The target is SPARC-related modular calcium-binding protein 1, and the binder is an antibody Fv with a heavy chain (HC) and a light chain (LC), each numbered sequentially along the sequence shown.

Target: MKKKARCAAQRALMLEKGDQMGLFVPSCKEDGSYDVVQCHDSTGYCWCVDDDGKPVRGSSKLNEQPNCTEIGKSRS

Starting design: VH: EVQLVESGGGLVQPGGSLRLSCATSGFSFSKSEMSWVRQPPGKALEWLGFIRSKSNGETTEYSASVKGRFSISRDNSQSILYLQMNTLRAEDSATYYCARLDGDKSSPDYWGQGTSVTVSS VL: DIVMTQSPSSLAVSAGEKVTMSCKSSQSIYLFAEGSNVLAWYQQKPGQSPKLLIYWDSKRESGVPDRFTGSGSGTDFTLTINGVQAEDLAVYYCKQHFGGITFGGGTKLELK

Co-folded model of the target and the binder:
Amino acid sequence: MKKKARCAAQRALMLEKGDQMGLFVPSCKEDGSYDVVQCHDSTGYCWCVDDDGKPVRGSSKLNEQPNCTEIGKSRS
Amino acid sequence: EVQLVESGGGLVQPGGSLRLSCATSGFSFSKSEMSWVRQPPGKALEWLGFIRSKSNGETTEYSASVKGRFSISRDNSQSILYLQMNTLRAEDSATYYCARLDGDKSSPDYWGQGTSVTVSS
Amino acid sequence: DIVMTQSPSSLAVSAGEKVTMSCKSSQSIYLFAEGSNVLAWYQQKPGQSPKLLIYWDSKRESGVPDRFTGSGSGTDFTLTINGVQAEDLAVYYCKQHFGGITFGGGTKLELK
Repeated sequence: MKKKARCAAQRALMLEKGDQMGLFVPSCKEDGSYDVVQCHDSTGYCWCVDDDGKPVRGSSKLNEQPNCTEIGKSRS
Repeated sequence: EVQLVESGGGLVQPGGSLRLSCATSGFSFSKSEMSWVRQPPGKALEWLGFIRSKSNGETTEYSASVKGRFSISRDNSQSILYLQMNTLRAEDSATYYCARLDGDKSSPDYWGQGTSVTVSS
Repeated sequence: DIVMTQSPSSLAVSAGEKVTMSCKSSQSIYLFAEGSNVLAWYQQKPGQSPKLLIYWDSKRESGVPDRFTGSGSGTDFTLTINGVQAEDLAVYYCKQHFGGITFGGGTKLELK
């Protein structure tokens, strides 16, 4: 339950900052958790995040969405 | 083996038009983002624009220096990239390269040998 | 546009020496999601097309000798060649891909 609000809380915080063009505002699911794909429209990059909204290094793609379904299946 | 081969360069008058081609092989062209870069004689490289893969809608973006005059297109069935150049100016004289953009590297990783364009009155 | 400024414009060294060249961006090119700068280095030997050496400011492209090292701090980026070889005669370009794509003016490396 508590993890469901993390994205919504972060989104609300970033929206409170209001007037900055290019500000990154996280994309959240309906339940307030993070969408697995995050994008920054002003730069054209998208990346994968874990359940805590932490970026998965090496997942960033320019001008396209990464395939995030394989995140847990990467070799360790 | 990845290969990119540009063609269609030559001498053209100011205000004229020219279409460059880039024949590709050795990779899945339709799944690749492609880019055009030019280099005036003895000068630095200048990126011109790119075209997205088939699955990403084949949309294009251009540098300010060529937007509105140049257009990039692709023929995925023949694995050919095109650059249509209109309203050519003397400052467009350069070697023109096609390149494959690697999204994971955020960088062109394979380049052709280039084709020369000279705009002269 | 993000301006990339390279220095020096040229330099000459003896084979085996260490070479350092600079690239500066007019603004941050750091992508926080990747934890890295969107900065690449290219080598262009005389009469040849450019070859990718370094991407994400410090990652070496496959097949590039480990004598080539990229690094950066803030808006200052460095390409280092540790033990220059005769085949390293080229012009070296930095390039950003954070906001549009822009290349630096190049650093020409010559061997004595």

Structures and outcomes here are computed, not measured: predicted interface quality decides which mutant ranks higher, and whether any design really binds is unknown.

Problem: Is binding to the target predicted to be worse or better with F32L, A33S and F98A, all in LC? Phe32 and Ala33 sit in CDR-L1 and Phe98 in CDR-L3. The model of the starting design does not settle on one way of docking, so none of the three has a contact that can be trusted.

Solution: Worse, by prediction. The mutant has no dependable docking either, so there are no new contacts to read. All three swaps shrink a side chain, and two remove an aromatic ring, which may leave less surface to bury. Which swap matters is unknown. The starting design remains the best design so far.

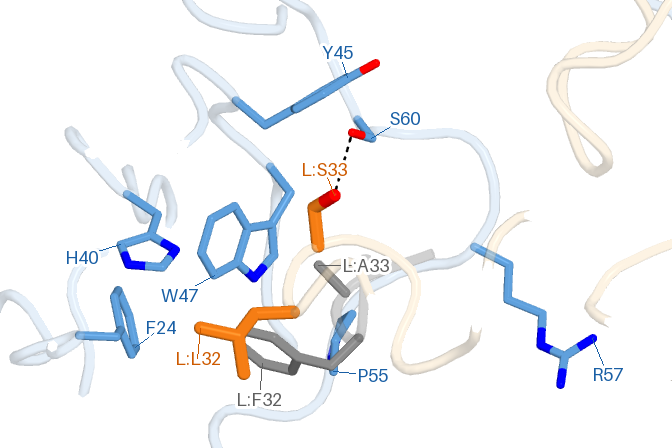
LC A33S and F32L, with the old side chains in gray, the new ones in orange and target residues Phe24, His40, Tyr45, Trp47, Pro55, Arg57 and Ser60 in blue. Each close-up shows one of several predicted models, with close polar atoms joined by dashes; some don't hold up in repeat predictions, and the text doesn't count them.

Problem: Tell me if HC R52T together with LC L31V, A33V and F98R compromises predicted binding. Arg52 is in CDR-H2, Leu31 and Ala33 are in CDR-L1, and Phe98 is in CDR-L3. Their contacts in the starting design are still unresolved.

Solution: Yes, binding is predicted to be compromised, and the starting design is kept. The docking stays uncertain, so the contacts explain nothing. The mutant loses a positive charge at HC 52 and gains one at LC 98, where an aromatic ring used to be. Either change could hurt, but the swaps come together and cannot be separated.

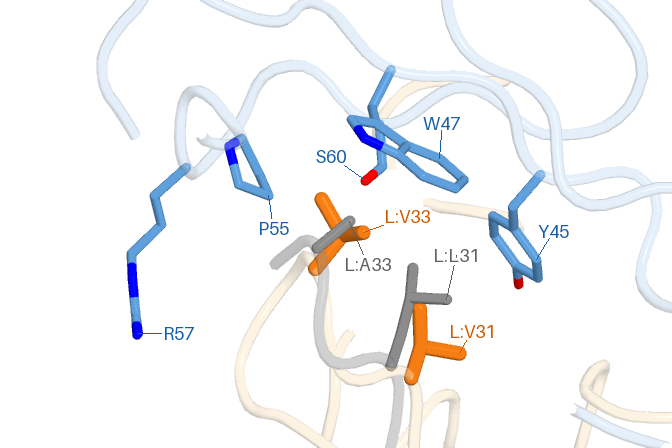
LC A33V and L31V, shown with target residues Tyr45, Trp47, Pro55, Arg57 and Ser60.

Problem: State whether HC F50Y, D104Y and S106F with LC E34T is predicted to be favourable or unfavourable for binding. Phe50 lies in CDR-H2, Asp104 and Ser106 in CDR-H3, and Glu34 in CDR-L1. None has a reliable contact to report.

Solution: Unfavourable, according to the model, so the starting design stays in place. Again no trustworthy docking emerges. The mutant adds two large aromatic side chains to CDR-H3 and removes two negative charges, one from each chain. That is a big change in bulk and charge, but no single swap can be blamed.

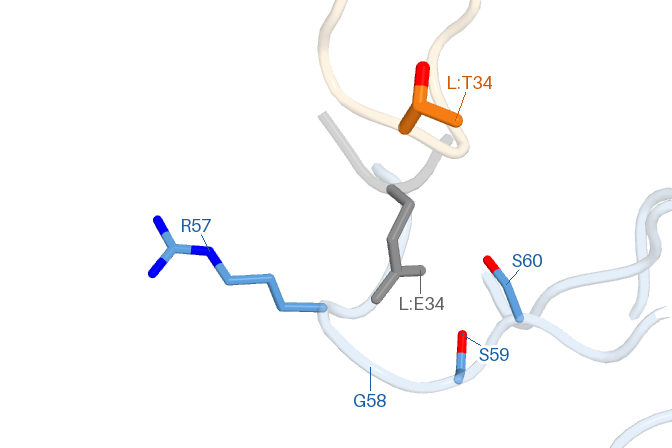
LC E34T, shown with target residues Arg57, Gly58, Ser59 and Ser60.

Problem: With respect to the target, would you kindly let me know whether the HC R52N, HC D104N and LC F32Y variant is predicted to be an improvement on the best design so far? Arg52 is in CDR-H2, Asp104 in CDR-H3 and Phe32 in CDR-L1, all without a settled contact.

Solution: No, it is a predicted step backward, and the starting design is still the one to beat. The docking remains unresolved. Two charged side chains become neutral asparagines, and the phenylalanine gains a polar hydroxyl. Any of these could matter, and the model does not show which.

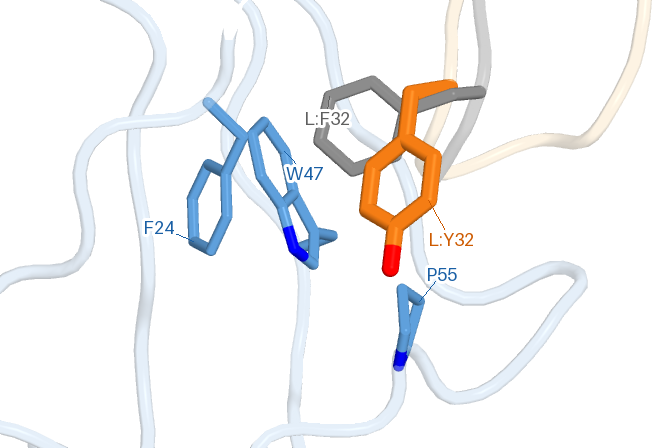
LC F32Y, shown with target residues Phe24, Trp47 and Pro55.

Problem: How would LC H97S, on its own, change the predicted interaction with the target? His97 sits in CDR-L3, and its contacts in the starting design cannot be read with any confidence.

Solution: It would strengthen it, by prediction, and this mutant becomes the best design so far. The model now shows a hydrogen bond from the backbone of Ser97 to the target's Tyr45. Since the backbone makes that bond, the serine side chain may help mainly by being small.

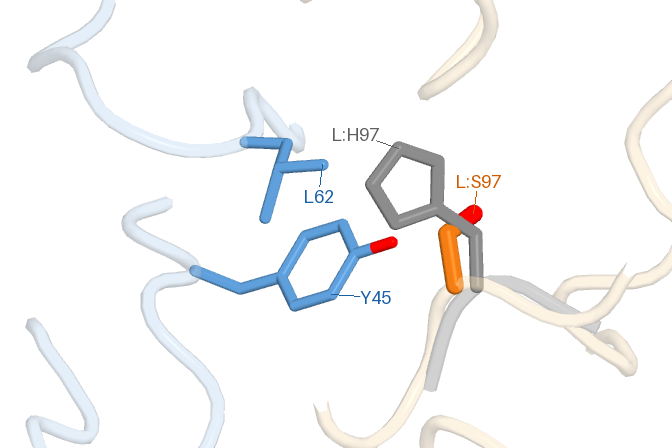
LC H97S, shown with target residues Tyr45 and Leu62.

Problem: Is predicted binding worse or better with HC R52K and G103N plus LC L31P and V38Y? In the best design so far, Arg52 (CDR-H2) packs against the target's Asn63 and hydrogen-bonds to its backbone. Gly103 (CDR-H3) shares a backbone-to-backbone hydrogen bond with Leu62. Leu31 and Val38, both in CDR-L1, pack against Tyr45.

Solution: Far worse, the model says, so the H97S mutant is kept. The docking is no longer defined, and none of the four old contacts can be confirmed. The swaps alter both the Asn63 and Leu62 side of the interface and the packing on Tyr45, which may be too much at once. No one swap can be singled out.

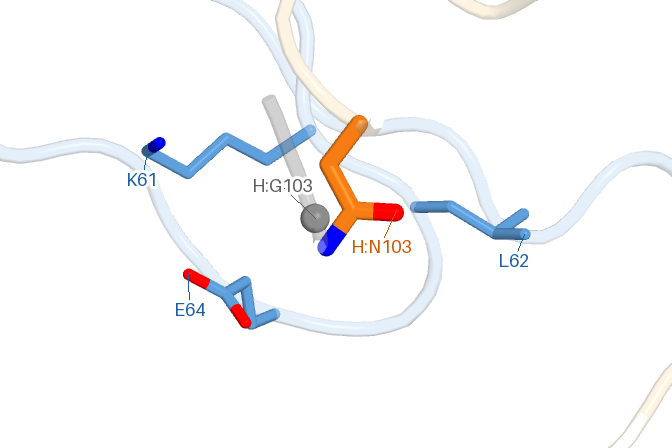
HC G103N, shown with target residues Lys61, Leu62 and Glu64.

Problem: Tell me if HC F50I, made alone, compromises predicted binding. Phe50 is in CDR-H2 and packs against the target's Asn63.

Solution: Yes, binding is predicted to be badly compromised, and the best design so far is unchanged. The model loses its defined docking, so no contact can be assigned to Ile50. Isoleucine is also hydrophobic, but it is smaller and has no aromatic ring. The likely inference is that the broad face of phenylalanine matters here.

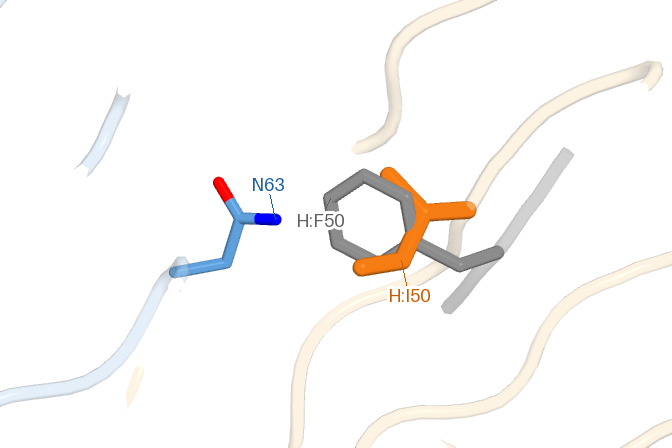
HC F50I, shown with target residue Asn63.

Problem: State whether HC E33F with LC A33L and E34T is predicted to be favourable or unfavourable for binding. HC Glu33 (CDR-H1) packs against the target's Asn63 and Glu64, with its negative charge close to that of Glu64. LC Ala33 (CDR-L1) packs against Trp47 and Pro55. Its neighbour Glu34 packs against Gly58 and Ser60, and its side chain hydrogen-bonds to Ser60 and to the backbone of both residues.

Solution: Strongly unfavourable, by prediction, and the H97S mutant stays the best design so far. The docking becomes unreliable and no new contact can be read. HC E33F does remove the clash of like charges, yet the mutant as a whole still fails to improve. Threonine is shorter than glutamate and may not keep its hydrogen bonds, though the other swaps could be at fault too.

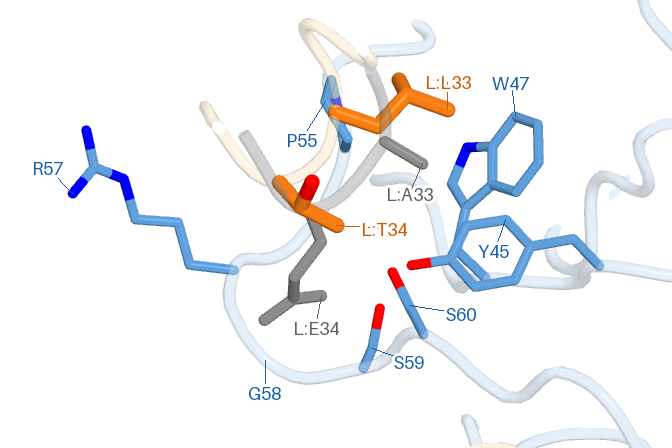
LC A33L and E34T, shown with target residues Tyr45, Trp47, Pro55, Arg57, Gly58, Ser59 and Ser60.

Problem: With respect to the target, would you kindly let me know whether the HC N56Y variant is predicted to be an improvement on the best design so far? Asn56 is in CDR-H2 and packs against the target's Glu64.

Solution: Yes, a predicted improvement, and N56Y is carried forward. Tyr56 still packs on Glu64, and its side chain adds a hydrogen bond to the backbone of Gln65. Nearby, HC Ser53 gains hydrogen bonds to Glu64 through both its backbone and its side chain, while HC Asp104 loses a salt bridge with Lys61. Tyrosine probably suits this spot because it offers a large surface as well as a polar group.

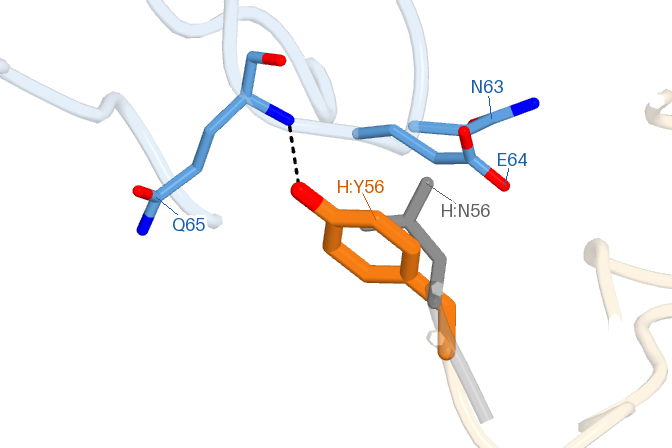
HC N56Y, shown with target residues Asn63, Glu64 and Gln65.

Problem: How would HC G103S and D104S with LC F98L change the predicted interaction with the target? Gly103 (CDR-H3) has its backbone-to-backbone hydrogen bond with Leu62. Asp104 beside it makes only marginal contact with Ser60 and Lys61. Phe98 (CDR-L3) packs against Thr43.

Solution: It would strengthen it, by prediction, and all three swaps are carried forward. Ser103 keeps the backbone bond, packs on Lys61 and Glu64, and adds a hydrogen bond to Glu64. Ser104 hydrogen-bonds to Lys61, and Leu98 still packs on Thr43. HC Ser53 loses both its bonds to Glu64. The new polar contacts in CDR-H3 plausibly outweigh that loss, but the gain belongs to the group.

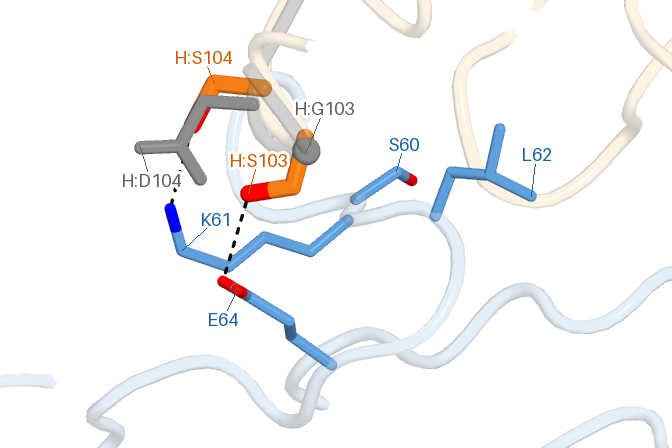
HC G103S and D104S, shown with target residues Ser60, Lys61, Leu62 and Glu64.

Problem: Is predicted binding worse or better with HC E33V plus LC L31H, A33P and G35E? HC Glu33 hydrogen-bonds to Asn63 and packs on Asn63 and Glu64, with its like charge near Glu64. In CDR-L1, Leu31 packs on Tyr45, Ala33 packs on Trp47 and Pro55, and Gly35 has no steady contact.

Solution: Better, by prediction, and the four swaps are carried forward. HC Val33 packs on Asn63 only. LC His31 packs on Tyr45 and Trp47 and hydrogen-bonds to Ser60, Pro33 keeps its predecessor's contacts, and Glu35 forms a salt bridge with Arg57. Elsewhere in HC, Arg52 gains a hydrogen bond to Asn63, Tyr56 packs on Gln65, and Leu101 packs on Leu62. Better-matched charges are a likely reason, with Glu33 gone from beside Glu64 and Glu35 paired with Arg57, but the swaps are not tested apart.

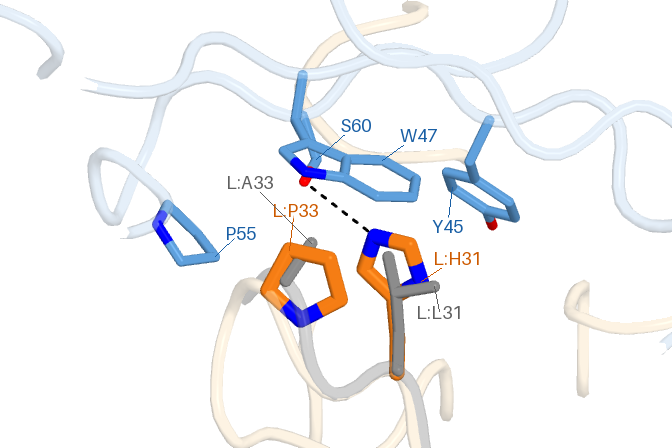
LC A33P and L31H, shown with target residues Tyr45, Trp47, Pro55 and Ser60.

Problem: Tell me if LC L98F compromises predicted binding. Leu98 is in CDR-L3 and packs against the target's Thr43.

Solution: No, binding is predicted to stay intact, at about the same level, and the best design so far keeps Leu98. Phe98 packs on Thr43 just as leucine does, while HC Val33 loses its packing on Asn63. Both side chains are hydrophobic and sizeable, which probably explains why they are interchangeable here.

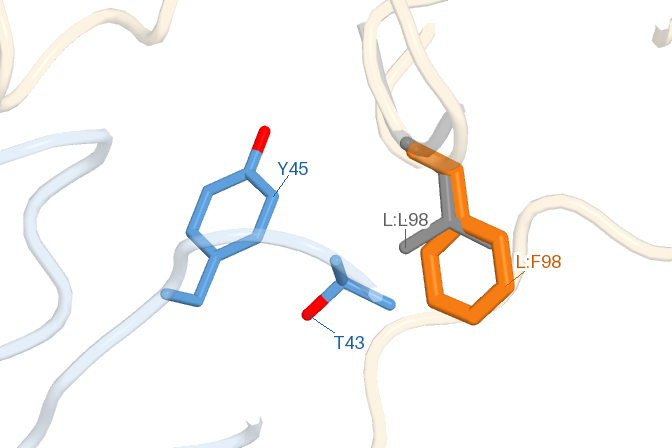
LC L98F, shown with target residues Thr43 and Tyr45.

Problem: State whether LC S97L is predicted to be favourable or unfavourable for binding. Ser97, in CDR-L3, makes its backbone hydrogen bond to Tyr45.

Solution: Unfavourable, by prediction, so Ser97 stays. Leu97 keeps the backbone bond and even adds packing on Leu62. In HC, however, Val33 loses its packing on Asn63, Tyr56 its packing on Gln65, and Ser103 its side-chain hydrogen bond to the backbone of Leu62. The bulkier leucine may disturb how HC sits, at a cost greater than its own new contact repays.

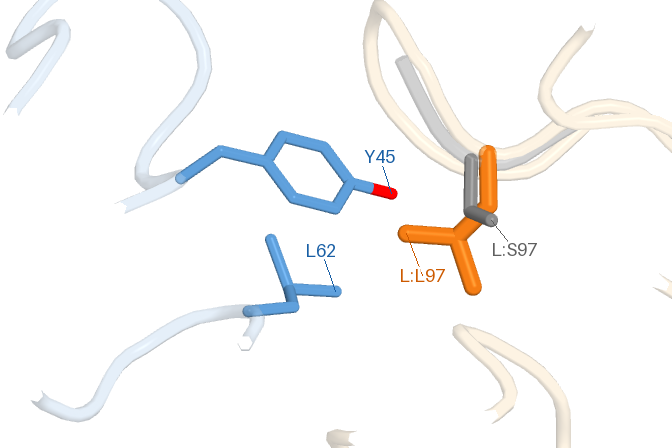
LC S97L, shown with target residues Tyr45 and Leu62.

Problem: With respect to the target, would you kindly let me know whether the LC E34L variant is predicted to be an improvement on the best design so far? Glu34, in CDR-L1, packs on Arg57, Gly58 and Ser60. Its side chain hydrogen-bonds to Ser60 and to the backbone of Gly58, Ser59 and Ser60.

Solution: No, a predicted step backward, and Glu34 is kept. Leu34 retains only a slight contact with Ser60, and LC Trp56 loses its packing on Tyr45 and Ser60. Leucine is close to glutamate in size but cannot form side-chain hydrogen bonds, which is the likely reason for the drop.

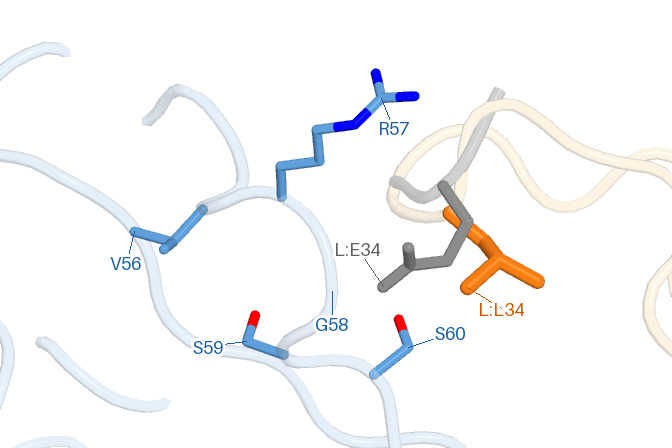
LC E34L, shown with target residues Val56, Arg57, Gly58, Ser59 and Ser60.

Problem: How would LC V38Y, on its own, change the predicted interaction with the target? Val38, in CDR-L1, packs against Tyr45.

Solution: It would weaken it greatly, by prediction, and Val38 stays. Tyr38 still packs on Tyr45, and the only listed loss is HC Val33's packing on Asn63. Those contacts do not account for so large a drop. Tyrosine is much bulkier than valine and may fit poorly, but that is a guess.

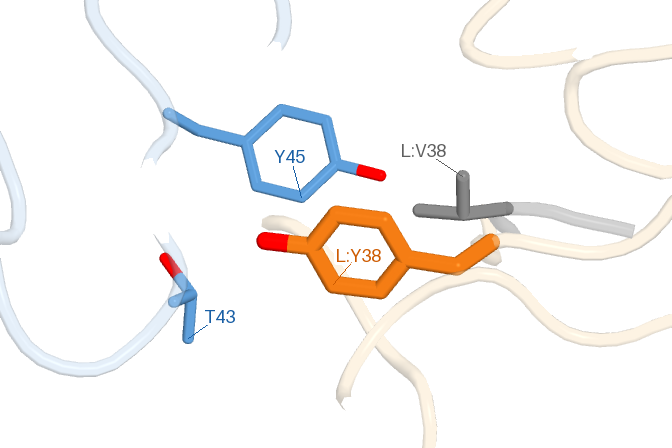
LC V38Y, shown with target residues Thr43 and Tyr45.

Problem: Is predicted binding worse or better with HC S103V plus LC F32V and L98A? HC Ser103 packs on Lys61, Leu62 and Glu64, hydrogen-bonds to Glu64, and bonds to the Leu62 backbone through both its own backbone and its side chain. LC Phe32 (CDR-L1) packs on Phe24, Trp47 and Pro55, and Leu98 (CDR-L3) on Thr43.

Solution: Worse, by prediction, and the best design so far is unchanged. Val103 keeps the backbone bond and its packing on Lys61 and Glu64 but loses both side-chain hydrogen bonds. Val32 has no steady contact, and Ala98 only grazes Thr43 and Tyr45. HC Val33 and Tyr56 also lose their packing on Asn63 and Gln65. Lost polar contacts and lost hydrophobic surface both look costly, in shares that cannot be divided.

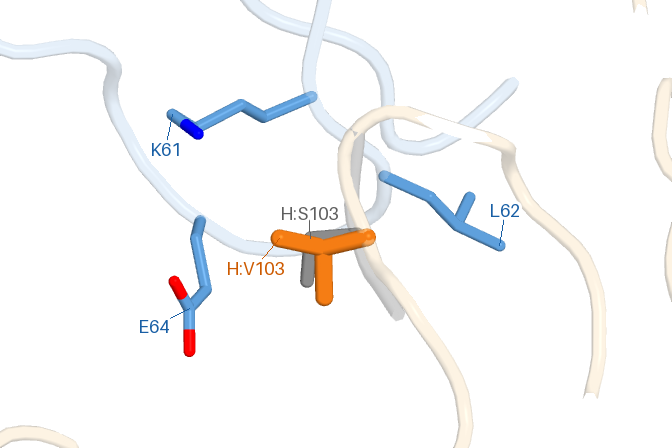
HC S103V, shown with target residues Lys61, Leu62 and Glu64.

Problem: Tell me if HC S103T and S104G with LC S97F compromises predicted binding. Ser103 has the packing and hydrogen bonds just described, Ser104 hydrogen-bonds to Lys61, and LC Ser97 makes its backbone bond to Tyr45.

Solution: Yes, binding is predicted to be severely compromised, and the mutant is not kept. Thr103 holds its backbone bond to Leu62 and its hydrogen bond to Glu64, but loses the side-chain bond to the Leu62 backbone and the packing on Lys61. Gly104, with no side chain, makes only passing contact with Ser60 and Lys61. Phe97 keeps the backbone bond and packs on Leu62, and LC Leu98 gains packing on Tyr45. Meanwhile HC Val33, Arg52 and Tyr56 lose contacts with Asn63 and Gln65. The bulk of Phe97 may contribute, but the swaps are not separated.

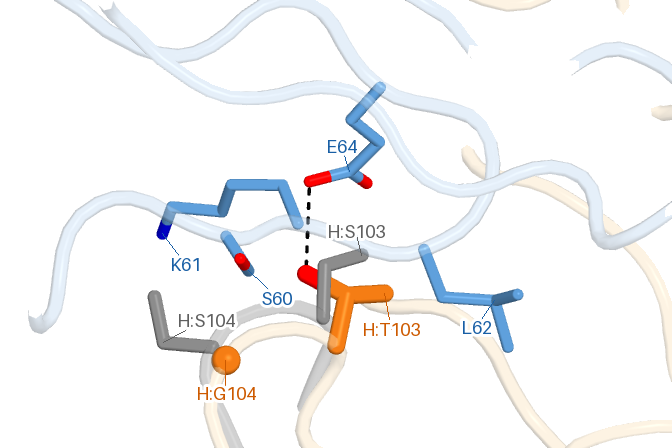
HC S103T and S104G, shown with target residues Ser60, Lys61, Leu62 and Glu64.

The best design overall is the one that takes up HC E33V with LC L31H, A33P and G35E on top of the earlier gains. It is predicted to be far better than the starting design, with a confidently modelled interface.

Final design: VH: EVQLVESGGGLVQPGGSLRLSCATSGFSFSKSVMSWVRQPPGKALEWLGFIRSKSYGETTEYSASVKGRFSISRDNSQSILYLQMNTLRAEDSATYYCARLDSSKSSPDYWGQGTSVTVSS VL: DIVMTQSPSSLAVSAGEKVTMSCKSSQSIYHFPEESNVLAWYQQKPGQSPKLLIYWDSKRESGVPDRFTGSGSGTDFTLTINGVQAEDLAVYYCKQSLGGITFGGGTKLELK

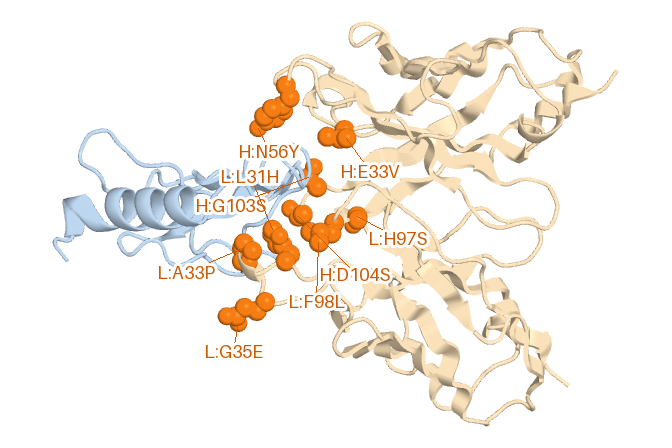
The whole final complex, with the target in pale blue, the binder in pale orange and the side chains that differ from the start as orange spheres.

Problem: What does this target want from a binder?

Solution: The predictions favor a light chain that covers the target's Phe24, Tyr45, Trp47 and Pro55 with hydrophobic or aromatic side chains, here Phe32, Pro33, Val38 and Trp56, helped by His31. Val38 should not become tyrosine. Next to this patch, acidic side chains suit Arg57 to Ser60: Glu34 for its hydrogen bonds, since leucine alone does worse there, and Glu35 for its salt bridge with Arg57. In CDR-L3, position 97 favors small serine over histidine or leucine, while position 98 accepts leucine or phenylalanine.

The heavy chain covers Lys61 to Gln65. Phe50 is worth keeping, as isoleucine alone does far worse, and Tyr56 is a clear predicted gain over asparagine. Arg52 looks useful on Asn63, and small polar serines at 103 and 104 suit Lys61, Leu62 and Glu64, although their replacements are only ever tested in groups. The same doubt covers Val33, His31, Pro33 and Glu35, which arrive together. What to avoid, on these predictions, is a negative charge facing Glu64, the loss of side-chain hydrogen bonds around Ser60 and Leu62, and extra bulk at LC 97 or 38.